Engineer: The binder covers a stretch of helix and loop on a putative transcriptional regulator from Cyanobacteriota, where nonpolar side chains lie among charged ones.

The target, possibly one domain of the protein, is: MASEEEAITFAYLRKRANLTQRQIAEAMGVTVGTVSQWETGGQRPRLFPEQIQKLLQILNCSLEEFVEAFRQE

The starting design, a 90-residue minibinder, is: SEEEEIEIAINAFEKFLEGYMSKRKARILKNKLKKAKVTIKELEKIKELFLDQFGQYLADGGKPSEMSPEKQLETFTLIIVNQKKAAMAQ

Folding the sequences together gives this model.
């Protein structure tokens, strides 16, 4: 059972993958500021399907986890 | 039963796919989902991701001819199928 501190967020997924925001930015071809905004909720990822597939691979996460991390509730 | 609920959900998802692609392609994807033992929750996540991404794309002025909903749904469906198949191979 995951602890209550491990709610599914983008930050959780990034840290679980042992990645910095910079590493994700370089892999995805976006700025570090963009990744920072994904994490703070300032901007949601608006990516082509192939880019979403790549981001899931980089984070080593399921589609379910990804959807939860960016759910607006 | 749980098996009946999953079968109902998968058939409903096939009908949902038929709104965006040919019946033949929807059938192929449905069969892949069934073989991969996709759950009801996972089917809901595919729909949620699609509606969010494609809906926002249109709201931002995007054109369906440049990012088709058929391709999005196919890609998202195959992502889950492939992730489930990898898990089953463990």
């Amino acid at each position: 059972m995951a602890s209550e501190e491990e709610a599914i967020t983008f930050a959780y997924l990034r840290k679980r993958a042992n990645l910095t925001q910079r590493q994700i930015a370089e892999a995805m071809g976006v700025t570090v500021g963009t990744v920072s905004q994904w994490e703070t909720g300032g901007q949601r990822p608006r990516l082509f399907p192939e880019q979403i597939q790549k981001l899931l691979q980089i984070l080593n996460c399921s589609l379910e986890e990804f959807v939860e991390a960016f759910r607006q509730e | 039963s749980e098996e009946e609920e999953i079968e109902i959900a998968i058939n409903a998802f096939e009908k949902f796919l038929e709104g965006y692609m040919s019946k033949r392609k929807a059938r192929i994807l449905k069969n892949k989902l069934k073989k991969a033992k996709v759950t009801i929750k996972e089917l809901e996540k595919i729909k949620e991701l699609f509606l969010d991404q494609f809906g926002q794309y249109l709201a931002d002025g995007g054109k369906p001819s440049e990012m088709s909903p058929e391709k999005q749904l196919e890609t998202f469906t195959l992502i889950i199928v492939n992730q489930k198949k990898a898990a089953m191979a463990q």

Analyst: The structures are computed, and every effect on binding is a prediction drawn from them, with nothing measured. The binder meets the target mainly through its helices 3 and 4. Each variant edits the running best, initially the starting design, and is compared with it.

Engineer: On binder helix 3, E48 touches target V67 and pairs with R71, while Q53 touches target I52 and hydrogen-bonds to the P45 backbone. On helix 4, F76 lies against target P49 and I52. Should I expect E48Q/Q53M/F76Y to leave binding intact, or change it?

Analyst: Expect a change for the worse. The variant has no reliable placement on the target. Losing the charge pair and hydrogen bond could matter, but the edits cannot be judged separately.

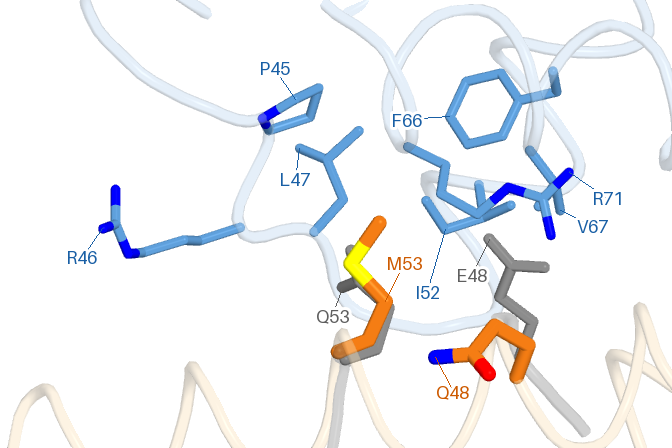
Q53M and E48Q near target P45, I52, V67 and R71, with old side chains gray, new ones orange and target residues blue. These views use one predicted model apiece and draw its polar contacts as dashes; a bond that most other predictions lack is treated as absent in the text.

Engineer: Binder K45, on helix 3, touches target E64 and V67, pairs with E68 and sits near R71. Is K45I predicted to bind better, worse or the same?

Analyst: Far better, so it becomes the running best. Isoleucine rests against target L63, E64 and V67. A branched hydrocarbon probably suits this patch enough to outweigh the lost salt bridge. Like-charge encounters also disappear, between the lysine and target R71 and between binder E42 and target E64.

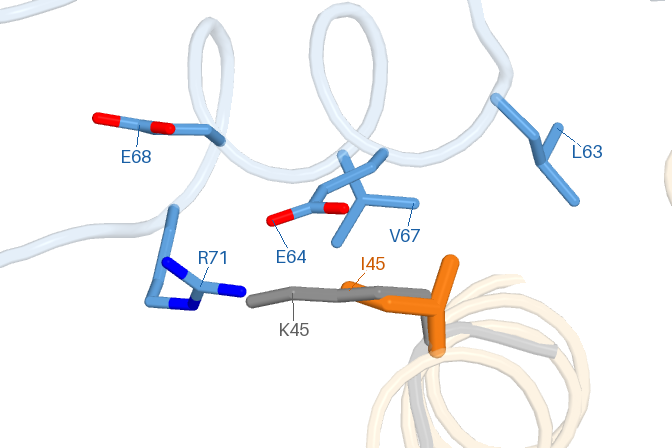
K45I beside target L63, E64, V67, E68 and R71.

Engineer: Binder D60, on helix 3, only grazes target R46. Were the binder to carry D60E, how would it fare?

Analyst: Likely on par with the running best, which stays. The longer acid forms a modelled salt bridge with target R46, but water may compete for those charges and leave little net gain.

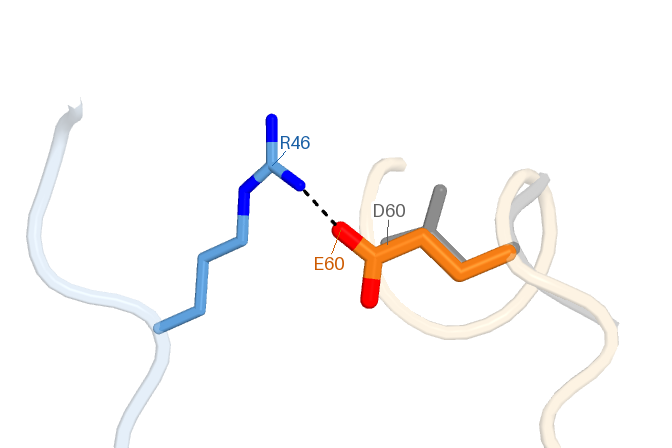
D60E beside target R46.

Engineer: Binder E48 touches target V67 and pairs with R71. Does E48R improve complementarity?

Analyst: No, predicted binding worsens sharply, and the complex has no dependable arrangement. The likely cause is a positive charge placed where target R71 had a negative partner.

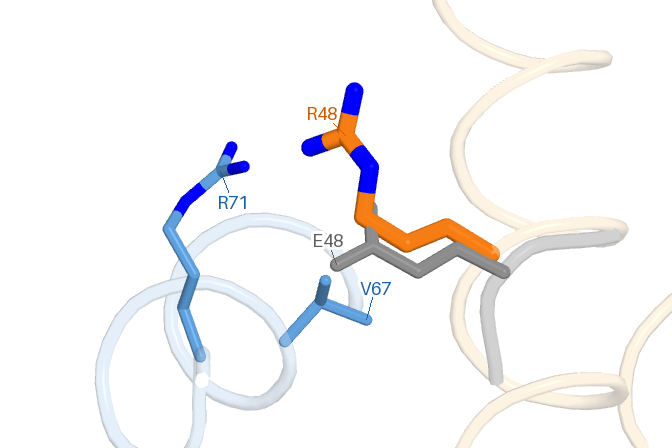
E48R near target V67 and R71.

Engineer: Binder Q83, on helix 4, touches target S62 and hydrogen-bonds to the backbone of C61 and L63. E48 still pairs with target R71, and F76 touches target P49 and I52. Should I expect E48Q/F76R/Q83D to change binding?

Analyst: Yes, expect it to be much worse, with the placement uncertain. The variant removes a charge pair, puts a charge against nonpolar residues and loses a hydrogen-bond donor. Any of these could be responsible.

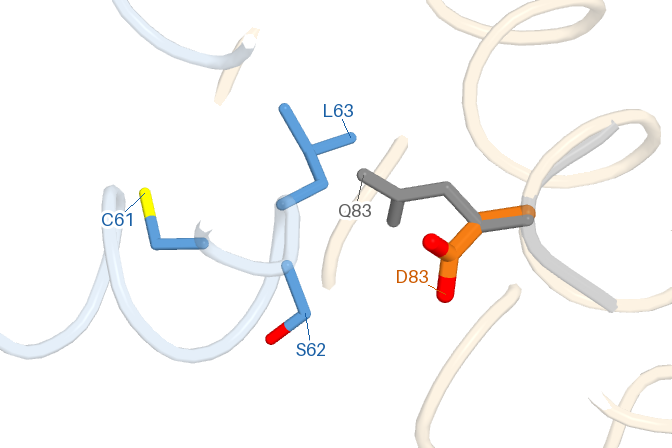
Q83D near target C61, S62 and L63, with the variant overlaid on the earlier design's pose.

Engineer: Binder D52, on helix 3, pairs with target R44. Its loop residue M67 touches target F48, and F76 touches target P49 and I52. Is D52E/M67Y/F76H predicted to be better, worse or the same?

Analyst: Far worse, again without a trustworthy bound structure. Histidine may be too polar for that spot, but position 76 changes only in company, so this remains a guess.

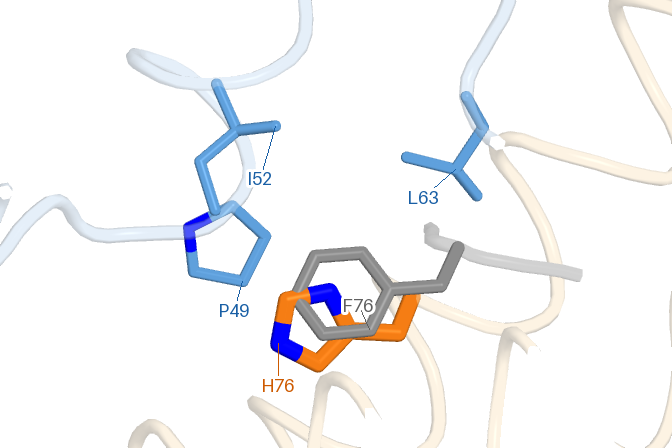
F76H near target P49, I52 and L63.

Engineer: Binder Q72, on helix 4, rests on target P49. How would a binder carrying Q72W fare?

Analyst: Likely better, and it becomes the running best. Tryptophan covers target F48 and P49, and binder Y57 also reaches F48. A broad aromatic face plausibly suits those rings. The gain comes despite lost contacts, including the hydrogen bond from binder Q53 to target P45.

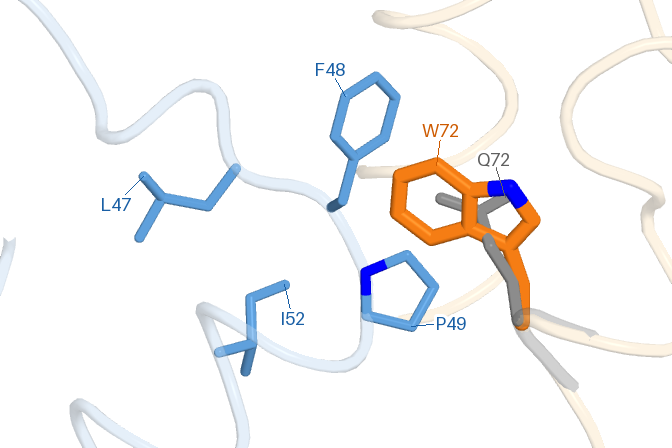
Q72W beside target L47, F48, P49 and I52.

Engineer: Binder Q53 now just touches target I52. Does Q53W improve complementarity?

Analyst: No, predicted binding worsens, although the ring reaches target R44, P45, I52, F66 and F70. Those contacts don't explain the loss. Perhaps the surrounding binder side chains accommodate the ring poorly.

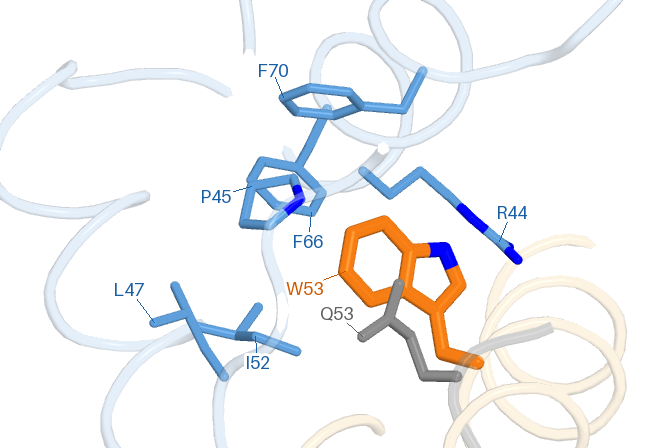
Q53W among target R44, P45, I52, F66 and F70.

Engineer: Binder L49, on helix 3, sits against target L63, F66 and V67. Should I expect L49S to leave binding intact?

Analyst: No, expect a large loss. Serine only brushes target V67, and a salt bridge between binder K71 and target E50 disappears. A small polar residue probably leaves this greasy patch unfilled.

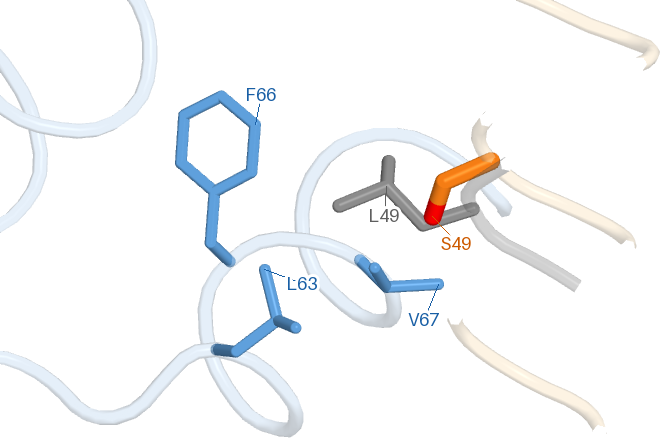
L49S near target L63, F66 and V67.

Engineer: Binder K41, on helix 3, touches target E64 and forms a salt bridge with it. Is K41N predicted to be better, worse or the same?

Analyst: About the same, so the running best stays. Asparagine hydrogen-bonds to target E64, which seems an adequate substitute, even though binder K71 loses its pairing with target E50.

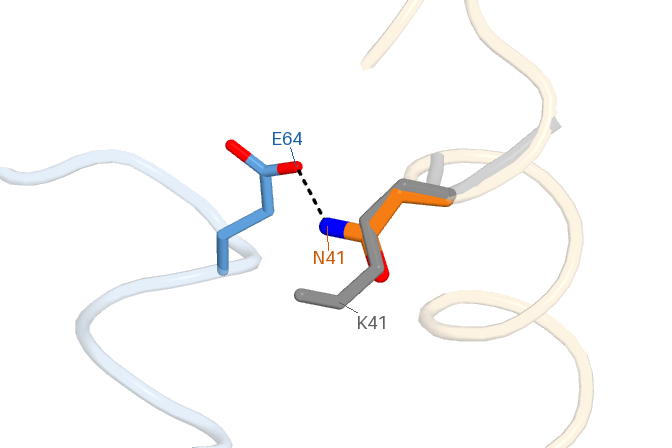
K41N beside target E64.

Engineer: Binder I45 contacts target L63, E64 and V67. Were the binder to carry I45W, how would it fare?

Analyst: Likely far worse. Tryptophan keeps only target E64, and binder K41 loses its salt bridge to that residue. The ring appears too bulky to settle where isoleucine fits.

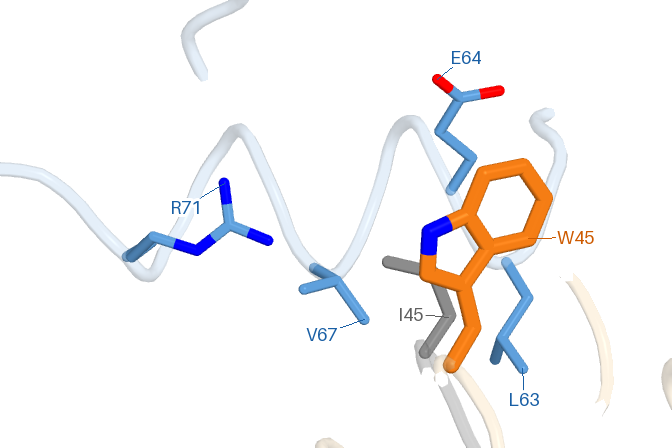
I45W near target L63, E64, V67 and R71.

Engineer: Binder I46, on helix 3, has only a glancing contact with target L63. Does I46F improve complementarity?

Analyst: No, predicted binding drops steeply, and phenylalanine makes no consistent target contact. So small a contact change doesn't explain the result. The ring might disturb the binder's own packing.

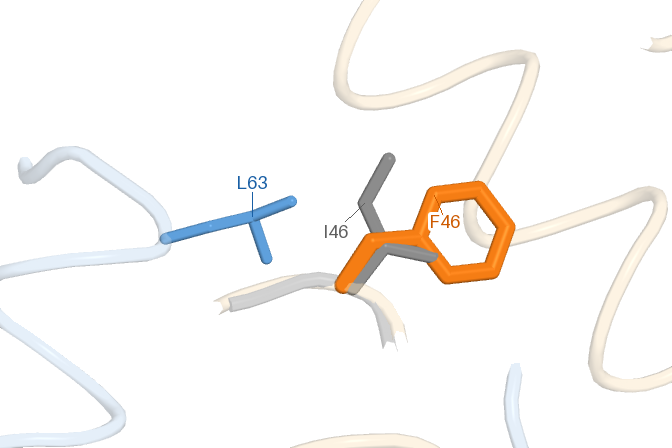
I46F near target L63.

Engineer: Binder I45 touches target L63, E64 and V67, binder Q53 touches target I52, and T75 on helix 4 touches target P49. Should I expect I45A/Q53W/T75E to change binding?

Analyst: Yes, for the worse in the prediction. Alanine retains target L63 and V67, glutamate retains P49, and tryptophan spreads over P45, L47, I52, F66 and F70. Binder L49 loses target L63. Since Q53W alone also does worse, the other edits' effects are unclear.

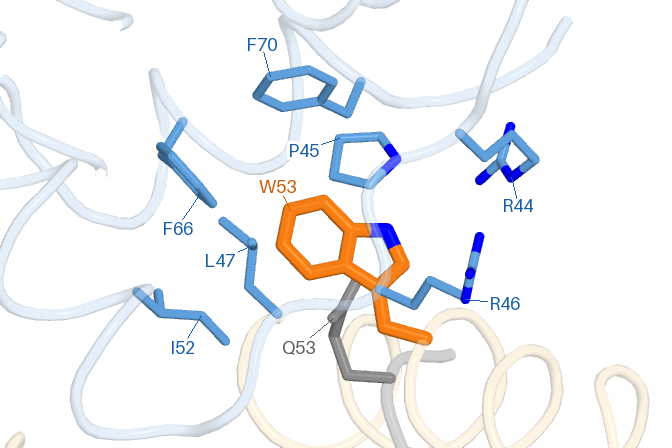
Q53W among target P45, L47, I52, F66 and F70.

Engineer: Binder Q83 touches target S62 and bonds to the backbone of C61 and L63. Is Q83M predicted to be better, worse or the same?

Analyst: Far worse. Methionine still touches target S62, but the backbone hydrogen bonds are gone. Its length resembles glutamine's, which suggests that the amide is what matters.

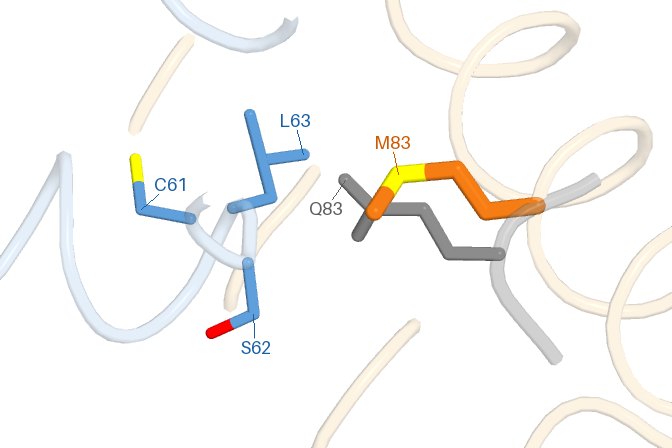
Q83M beside target C61, S62 and L63.

Engineer: Binder E48 still touches target V67 and pairs with R71. How would E48R fare now that the binder carries W72?

Analyst: Likely far worse here too. Arginine scarcely meets target V67 or R71, and binder I45 loses V67. Repulsion between the arginines may loosen the neighbouring packing.

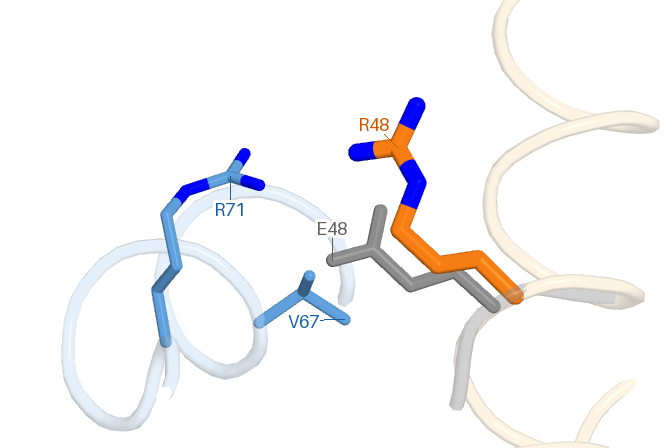
E48R near target V67 and R71.

Engineer: Binder L49 lies against target L63, F66 and V67. Does L49D improve complementarity?

Analyst: No, predicted binding is much weaker. Aspartate finds no stable contact, and the binder shifts on the target. Burying a charge against that nonpolar surface is probably too costly.

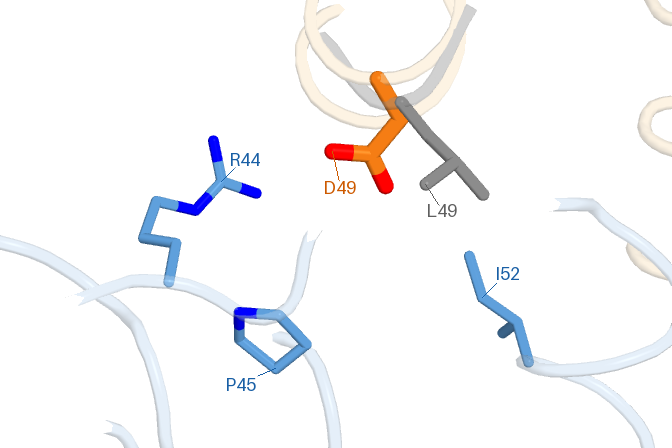
L49D with target R44, P45 and I52, and the old binder overlaid on the new pose.

Engineer: Given binder E48's contacts with target V67 and R71, should I expect E48Y to leave binding intact?

Analyst: No, expect it to worsen. Tyrosine keeps target V67 but cannot form the salt bridge. The loss is smaller than with arginine, consistent with removing an attraction without adding repulsion.

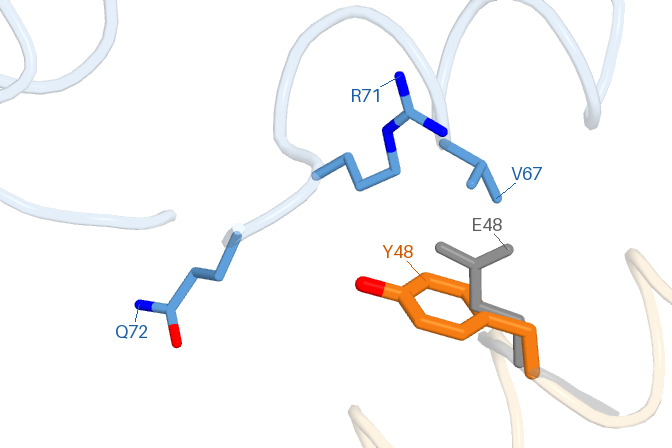
E48Y near target V67, R71 and Q72.

Engineer: Binder I45 contacts target L63, E64 and V67, and binder Q53 touches target I52. Q56, on helix 3, skims target R46. Is I45A/Q53W/Q56A predicted to be better, worse or the same?

Analyst: Worse. Tryptophan reaches target R44, P45, I52, F66 and F70, but binder A45 keeps only target E64, and A56 has no lasting contact. Binder K41 also loses its salt bridge. Trimming these positions apparently does not rescue the tryptophan.

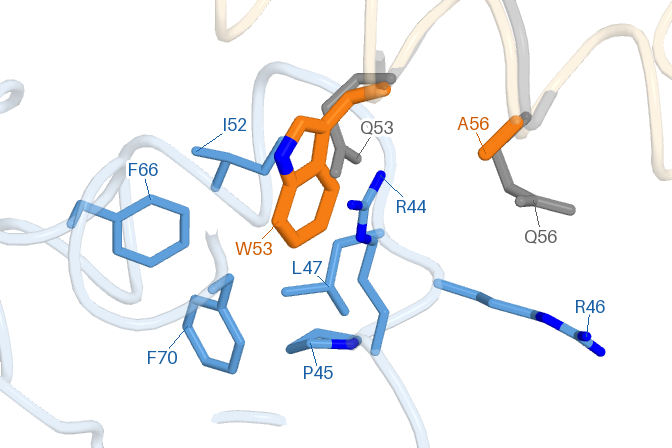
Q53W and Q56A near target R44, P45, R46, I52, F66 and F70.

Engineer: Binder L49 touches target L63, F66 and V67, D52 pairs with target R44, and binder Q53 touches target I52. Were the binder to carry L49A/D52N/Q53W, how would it fare?

Analyst: Likely better, making it the running best. Alanine keeps target L63, and asparagine touches and hydrogen-bonds to target R44. Tryptophan lies against target R44, P45, I52, F66, V67 and F70 and hydrogen-bonds to the P45 backbone. Binder F76 gains target L63.

Binder positions 49 and 53 are about a helical turn apart, so alanine may make room for the ring, which covers surface that leucine leaves. That would fit the losses with Q53W or L49S alone. Neither L49A nor D52N is isolated, however, so the credit belongs to the combination.

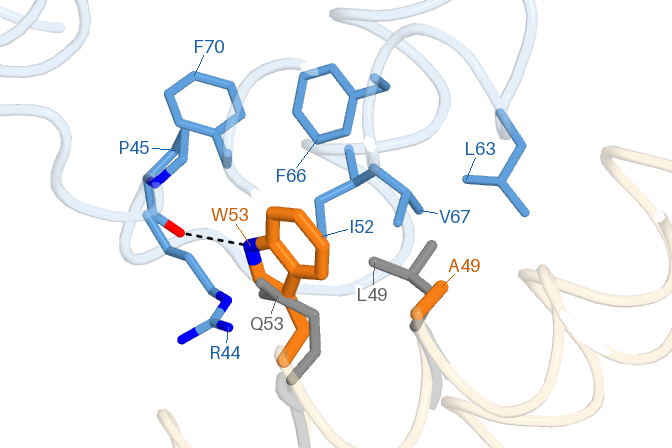
Q53W and L49A among target R44, P45, I52, L63, F66, V67 and F70.

Engineer: Which design is best overall?

Analyst: The one carrying K45I/L49A/D52N/Q53W/Q72W. It is predicted to bind far better than the start, with a confidently modelled interface.

Its sequence is: SEEEEIEIAINAFEKFLEGYMSKRKARILKNKLKKAKVTIKELEIIKEAFLNWFGQYLADGGKPSEMSPEKWLETFTLIIVNQKKAAMAQ

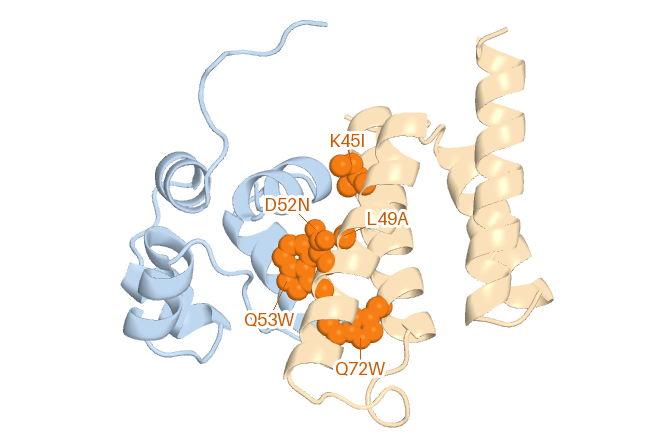
The whole final complex, with the target pale blue, the binder pale orange and side chains that differ from the start as orange spheres.

Engineer: What does this target want from a binder?

Analyst: The predictions favor fitted nonpolar side chains supported by specific polar contacts. Binder position 45 suits isoleucine against target L63 and V67, and position 72 suits tryptophan over target F48 and P49. The target surface around I52, F66 and F70 is best covered by binder W53 together with A49 and N52. Without that combination, leucine is favored at 49. Binder F76, I79 and I80 add nonpolar packing, though none is varied alone.

Among the polar contacts, the predictions favor an acid at binder position 48 facing target R71, and glutamine at 83 for the backbone of target C61 and L63. Binder positions 41 and 60 tolerate the similar polar residues tried.

They argue against arginine or tyrosine at binder position 48, serine or aspartate at 49, methionine at 83, bulky rings at 45 or 46, and tryptophan at 53 with L49 and D52 left in place.